# Shaping a nanobody against a TnpB family protein

The nanobody covers a mostly helical surface of its target, an RNA-guided endonuclease of the TnpB family from Bacillota. Phenylalanines and other nonpolar side chains share this surface with several glutamates and a few basic residues.

Target sequence: MQKGIKFRIYPNREQKNFIHQTLRCCRFIYNRGLAMRKEGYENGEKIGYSQTSAMLTELKKQEEFVFLKAADSIALQQSLRDLDRGFVNFFQKRASYPTFKSKHNWFQSYRTVNQKDNIRIVGRYIKLPKLGFVKIRQSMEVEKINHVIIEHTPAGKYFAVLNVDFEPEPRSNAGGTIGIDVGIKAFYSDSNGNTVSNPRYLERSMRKLIREQRRLSRKQKDSHNREKQRIRVARVYEKVTNQRNDFLQKPSTMLVRENQ

Starting nanobody: EVQLVESGGGLVQPGGSLRLSCAASGFSFKFYGMSWVRQAPGKGLEWIGRIGLYGSTKYNPSLKSLVTISRDNSKNTLYLQMNSLRAEDTATYYCAKESPYAVFSIGLDGLDYWGQGTTVTVSS

The predicted pose of the binder on its target:
Amino acid sequence: MQKGIKFRIYPNREQKNFIHQTLRCCRFIYNRGLAMRKEGYENGEKIGYSQTSAMLTELKKQEEFVFLKAADSIALQQSLRDLDRGFVNFFQKRASYPTFKSKHNWFQSYRTVNQKDNIRIVGRYIKLPKLGFVKIRQSMEVEKINHVIIEHTPAGKYFAVLNVDFEPEPRSNAGGTIGIDVGIKAFYSDSNGNTVSNPRYLERSMRKLIREQRRLSRKQKDSHNREKQRIRVARVYEKVTNQRNDFLQKPSTMLVRENQ
Amino acid sequence: EVQLVESGGGLVQPGGSLRLSCAASGFSFKFYGMSWVRQAPGKGLEWIGRIGLYGSTKYNPSLKSLVTISRDNSKNTLYLQMNSLRAEDTATYYCAKESPYAVFSIGLDGLDYWGQGTTVTVSS
């Protein structure tokens, strides 16, 4: 079984610079892949992941694109896989048509994959591709790390979201007892079958986040009011993230690590 | 060094046609979108249109029936075909390279290198 576990990380100045370089390169490649797929469609050609991946390989051979070699190469490929997943979701009517990414986006992330143990936790550090050892606040053991999402939040914090393998613990309430003192069941029901429910406060905060993001999109670009709204969105986003982490930490299973 | 050299300008009669060329060097031409822009005497810059990395074109709506942009990546050359020319089409015509970060720019934004231009005069 697999789940996501979120840990706060504390990159140094050089590691922060690399993260942002990788974020910029991932945005660059995503946008070129999107343009390639859009232009291909307009010209009656079928352009998919394989063609965008080949484009990335060809770009890396050009001197004017040598900056791509300084980024996490796995992350660049994963950006093109994210684009492909976006098109799959669009054609299956689960999402809108993919859009170009802006450098003004307030939330940024990239995904990198564990290959030949290039991602591992050693003491109070996580080894990440081309980042070396990044200080991590780990509150739990993890077994197999499949991939990691590196996040930079509008509040200026950095996180590593680990996709890990886990074995669920058997519930102690198999005899029909429902309550907080008998494990995970405490989070979704009382004896009446309904919860007072941590998901409800999270759901309200998520709806607030969506509303505040809509308000931000309506503000004039580069205005003082837009900057004030951006900070408000960042605060709401951090609250949603903290509530999600608190909710995930209450079961006896492995939890997303969050210290806020 | 990026170089863009326009050619094919000159005097043409009203109703005539003209094909402009832009020879590109100093960059990997096939990896960049390209634009044509013009400037009539005493007037501001007017974006004509663009062609993407893979041949998709976009045009200024006011000019879309009069112009065709094409490219030949094997010759590193951008083309502008103009038909049914009128006196108001008298201008200096510029070839412009799009920034590698502006893969879907429309208009004048995102043009980082410009040619010196070629002059087209439409008169009797």

Every structure and binding verdict here comes from prediction rather than experiment. Residues are numbered sequentially along each chain, not by an antibody scheme. Each variant is compared with the parent, the best design so far.

## The CDR2 and CDR3 contacts

Y54F+Y101L scores far below the starting design. In the parent, binder Y54 lies against target M36 and E39, with backbone hydrogen bonds to E39 and N43, while binder Y101 rests on target F28. The variant cannot be placed reliably, so the costs of losing a hydroxyl and losing a ring remain unresolved.

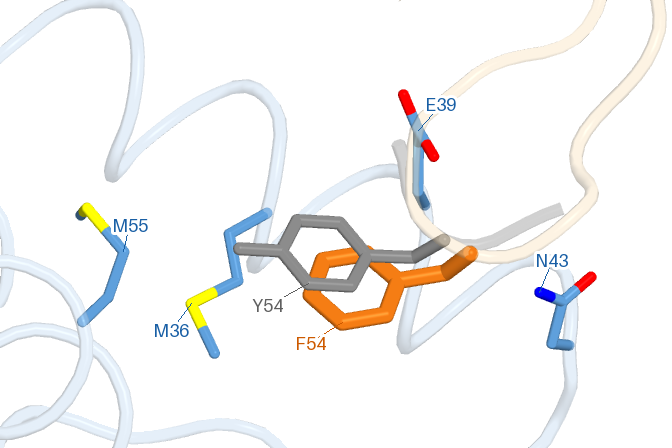
Y54F overlaid on the parent's pose, with the old side chain gray, the new one orange, and target M36, E39, N43 and M55 blue. Throughout, dashed lines are the polar contacts of just the one model drawn; only those that persist from model to model count as bonds in the text.

P100K+F104D scores far above the parent and replaces it. The proline touched target F28 and F65; lysine lies along F65 and F67, hydrogen-bonds to the E64 backbone, and uses its own backbone to bond with R32. Binder D104 stays against target F100 and turns packing on K38 into a salt bridge, while binder G55 gains a backbone bond to target E39. Both mutations add polar pairings, so either could drive the gain.

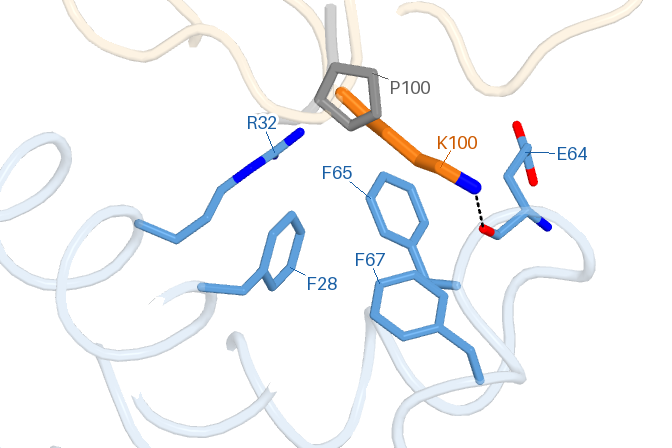
P100K beside target F28, R32, E64, F65 and F67.

S56A+V103I is computed to be unfavorable. Alanine still touches target E39 but loses serine's hydrogen bonds to E39 and E42. Isoleucine keeps target N31 and F100 while exchanging A35 for R32. The missing bonds are a plausible cause, though extra bulk may contribute.

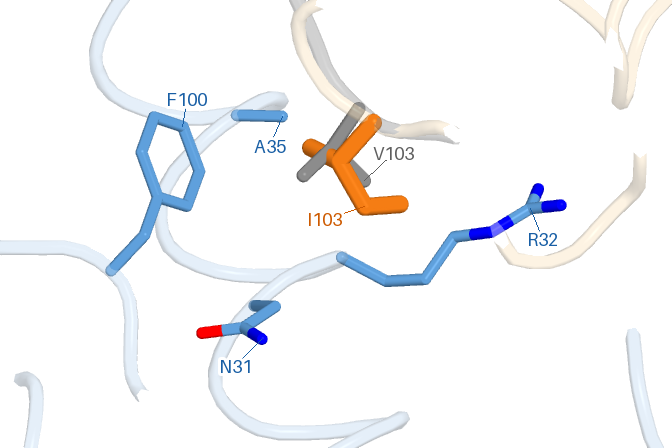
V103I among target N31, R32, A35 and F100.

## CDR1 and the neighboring loops

F27E+Y101P is much less likely to bind, by the model. Binder F27 only grazed target E64, and Y101 covered target F28; no dependable complex emerges for the variant. Glutamate may be repelled by E64, while proline removes an aromatic ring and restricts the loop's backbone.

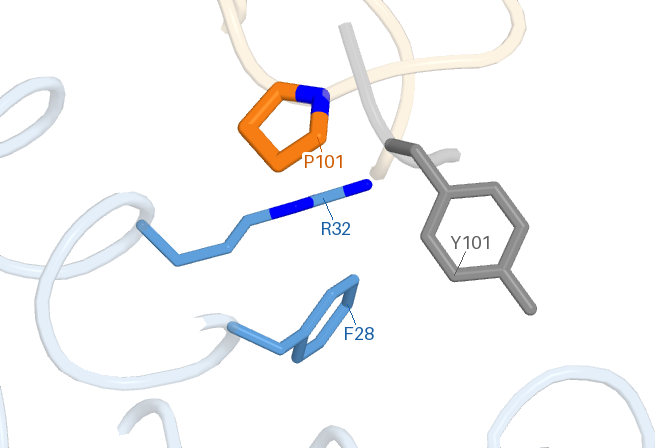
Y101P overlaid on the parent's pose, near target F28 and R32.

F31N+K58E also scores far below the parent, and its placement is uncertain. Binder F31 nestled among target E58, L59, Q62 and F65, a space that small, polar asparagine probably fills poorly. Binder K58 sat near the like charge of target K38, but any relief from reversing it fails to rescue the pair.

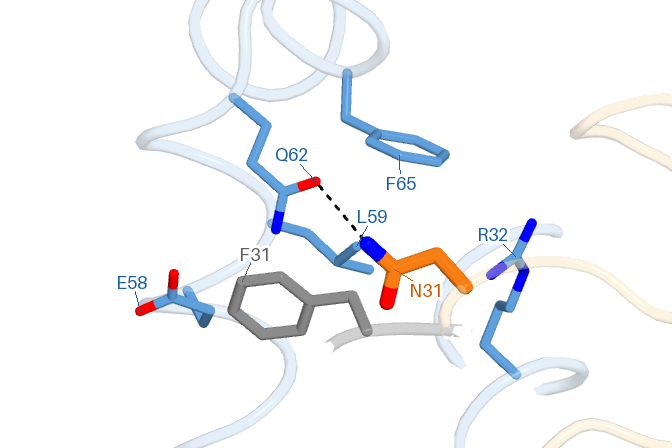
F31N with target R32, E58, L59, Q62 and F65.

S28T+E98L is computed to be favorable, and both mutations carry forward. Threonine retains serine's hydrogen bonds to target E64 but drops the one to Q62. Binder position 98 has no consistent target contact before or after. Elsewhere, binder K30 gains a salt bridge to target E58 and binder K100 reaches target F28, suggesting an indirect benefit through loop positioning.

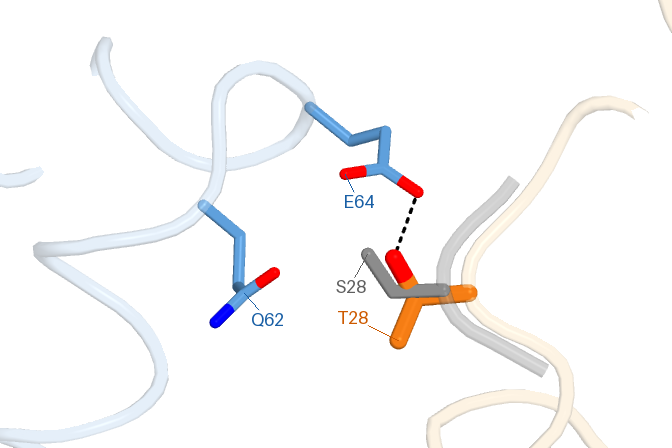
S28T next to target Q62 and E64.

## CDR3 at the target's phenylalanine cluster

K100Y+D104M scores far below this new parent. Of lysine's partners, tyrosine keeps only target F28. Methionine meets target A35 and K38 instead of F100, and binder V103 loses target N31 and F100, so the disturbance appears to spread along CDR3.

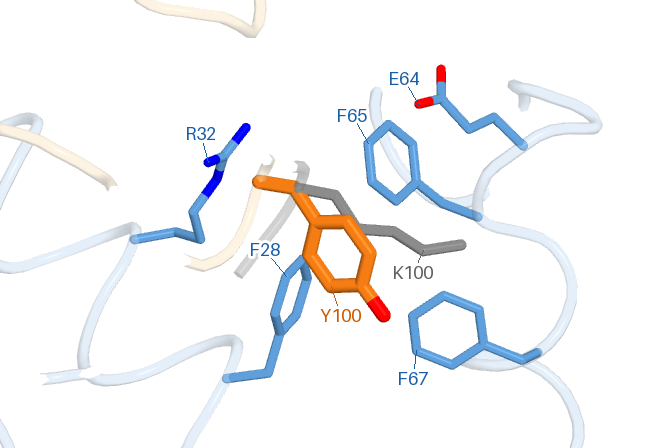
K100Y amid target F28, R32, E64, F65 and F67.

With T28S+K100E, the nanobody is less likely to bind, by the model. Serine recovers the bond to target Q62, but glutamate loses target F65, F67 and the E64 backbone. The binder shifts, separating its K30 and F31 from target E58. Unlike lysine, a carboxylate cannot donate a hydrogen bond to a backbone carbonyl, which may explain part of the decline.

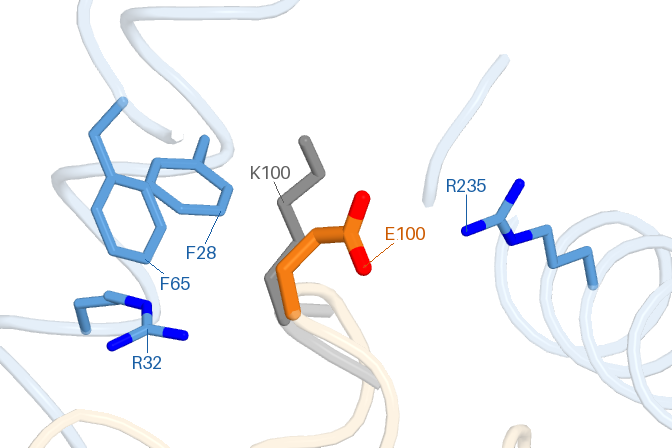
K100E with the parent overlaid on the new pose, showing target F28, R32, F65 and R235.

G52N+K100M is computed to be strongly unfavorable. Methionine preserves lysine's contacts except the bond to the target E64 backbone, and binder position 52 only brushes target E39 either way. However, the binder moves, and its L53 and Y54 lose their backbone bonds to the target. Replacing a flexible glycine may distort CDR2, though that effect is not isolated.

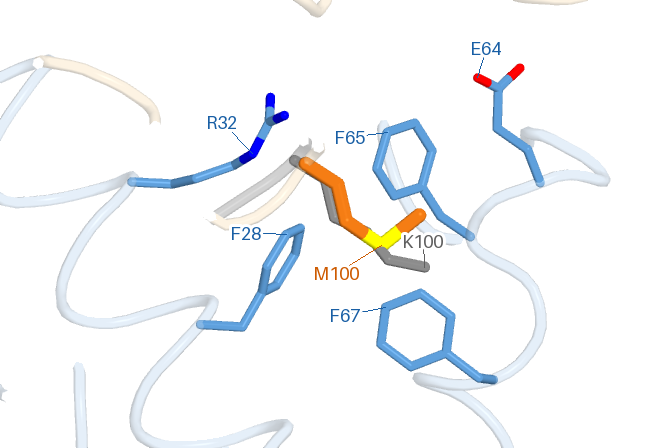
K100M with the parent overlaid on the new pose, showing target F28, R32, E64, F65 and F67.

K100L+D104S scores far below the parent and yields no trustworthy binding geometry. Leucine cannot reproduce lysine's side-chain bond to target E64, and serine removes the charge from the binder residue beside target F100. Either loss could matter.

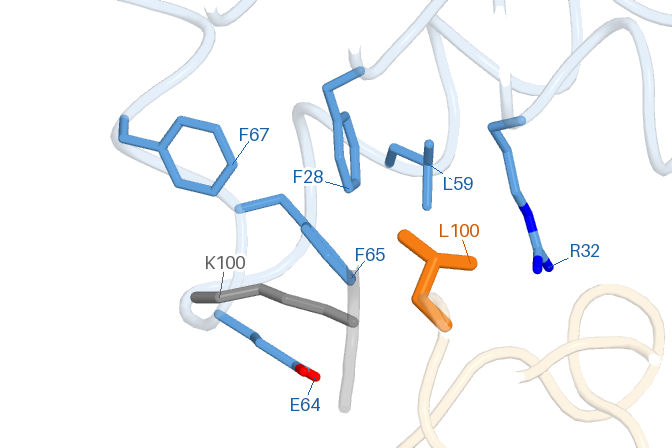
K100L near target F28, R32, L59, E64, F65 and F67.

The model finds F31D+K100Y far less likely to bind and settles on no clear arrangement. Both original side chains leaned on target F65. Aspartate probably suits the space beside target L59 and acidic E58 poorly, while tyrosine removes lysine's amine.

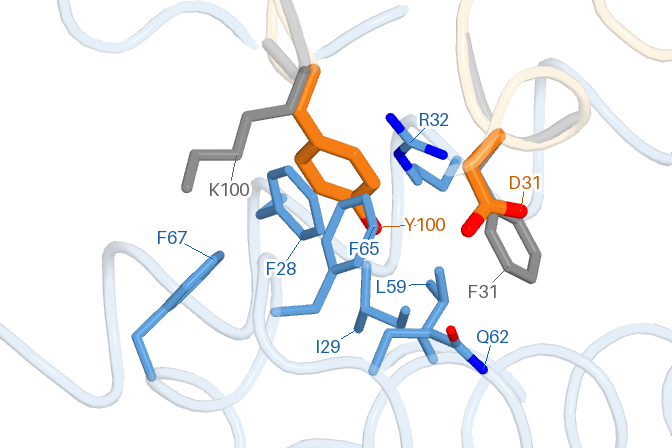
F31D+K100Y overlaid on the parent's pose, with target residues including F28, R32, L59 and F65.

G55K+K100V scores below the parent. Binder position 55 keeps its backbone bond to target E39 despite a shift in pose. Valine holds target F28, F65 and R32 but loses F67 and the E64 backbone, consistent with a short side chain lacking a donor.

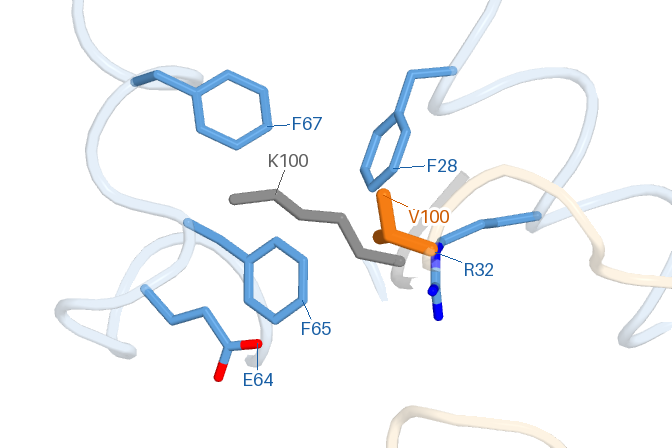
K100V beside target F28, R32, E64, F65 and F67.

## CDR2 along the helix bearing target E39

L53F is computed to be favorable and becomes the parent. Leucine touched target R32 and made a backbone bond to E39; phenylalanine instead settles against A35, M36 and M55. Neighboring binder Y54 gains contact with target G40 and E45, including a hydrogen bond to E45. This single mutation earns the credit, probably because a broad ring fits well against flexible, nonpolar methionines.

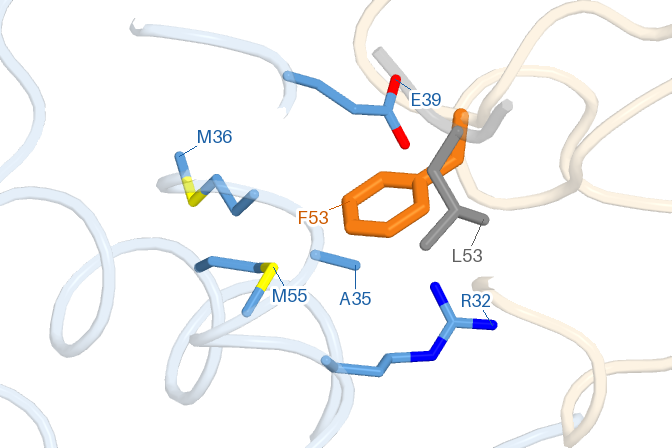
L53F among target R32, A35, M36, E39 and M55.

Y32P+S56P scores far below the parent, with no reliable placement. Binder Y32 rested on target F65, and binder S56 hydrogen-bonded to target E39 and E42. Proline offers no aromatic ring, hydroxyl or backbone NH, and may bend both loops out of position.

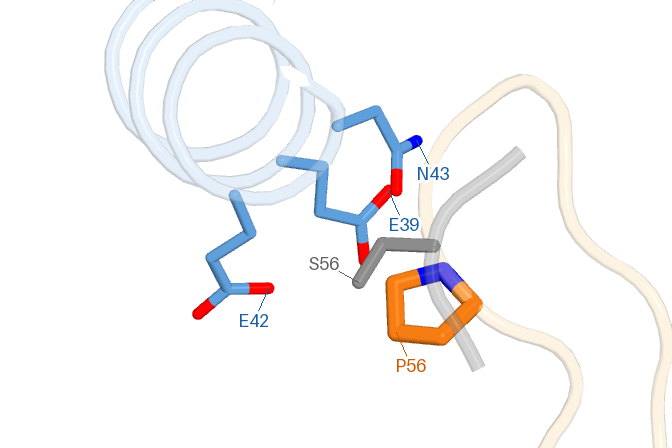
S56P next to target E39, E42 and N43.

## The whole interface

The best design carries S28T+L53F+E98L+P100K+F104D. It scores far above the start, and its interface is predicted with confidence.

Final nanobody: EVQLVESGGGLVQPGGSLRLSCAASGFTFKFYGMSWVRQAPGKGLEWIGRIGFYGSTKYNPSLKSLVTISRDNSKNTLYLQMNSLRAEDTATYYCAKLSKYAVDSIGLDGLDYWGQGTTVTVSS

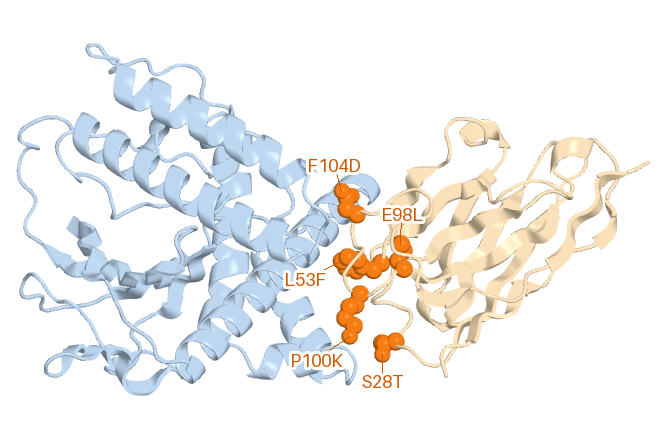
The final complex, with the target pale blue, the binder pale orange and the side chains that differ from the start as orange spheres.

The predictions favor aromatic binder residues on the target's nonpolar patches: F31 and Y32 at target F65, Y101 at target F28, and F53 and Y54 around target M36. They favor small hydroxyl residues beside the glutamates, with binder T28 at target E64 and binder S56 at target E42, while the CDR2 backbone bonds to target E39.

In CDR3, the preferred combination is K100, whose long chain lies on target phenylalanines while its amine reaches the E64 backbone, with compact V103 and acidic D104 beside target F100. Every replacement of that lysine scores lower, although each comes with a second mutation. With the same caution, the predictions argue against new prolines at binder positions 32, 56 and 101, small polar residues at 31, and asparagine in place of glycine at 52.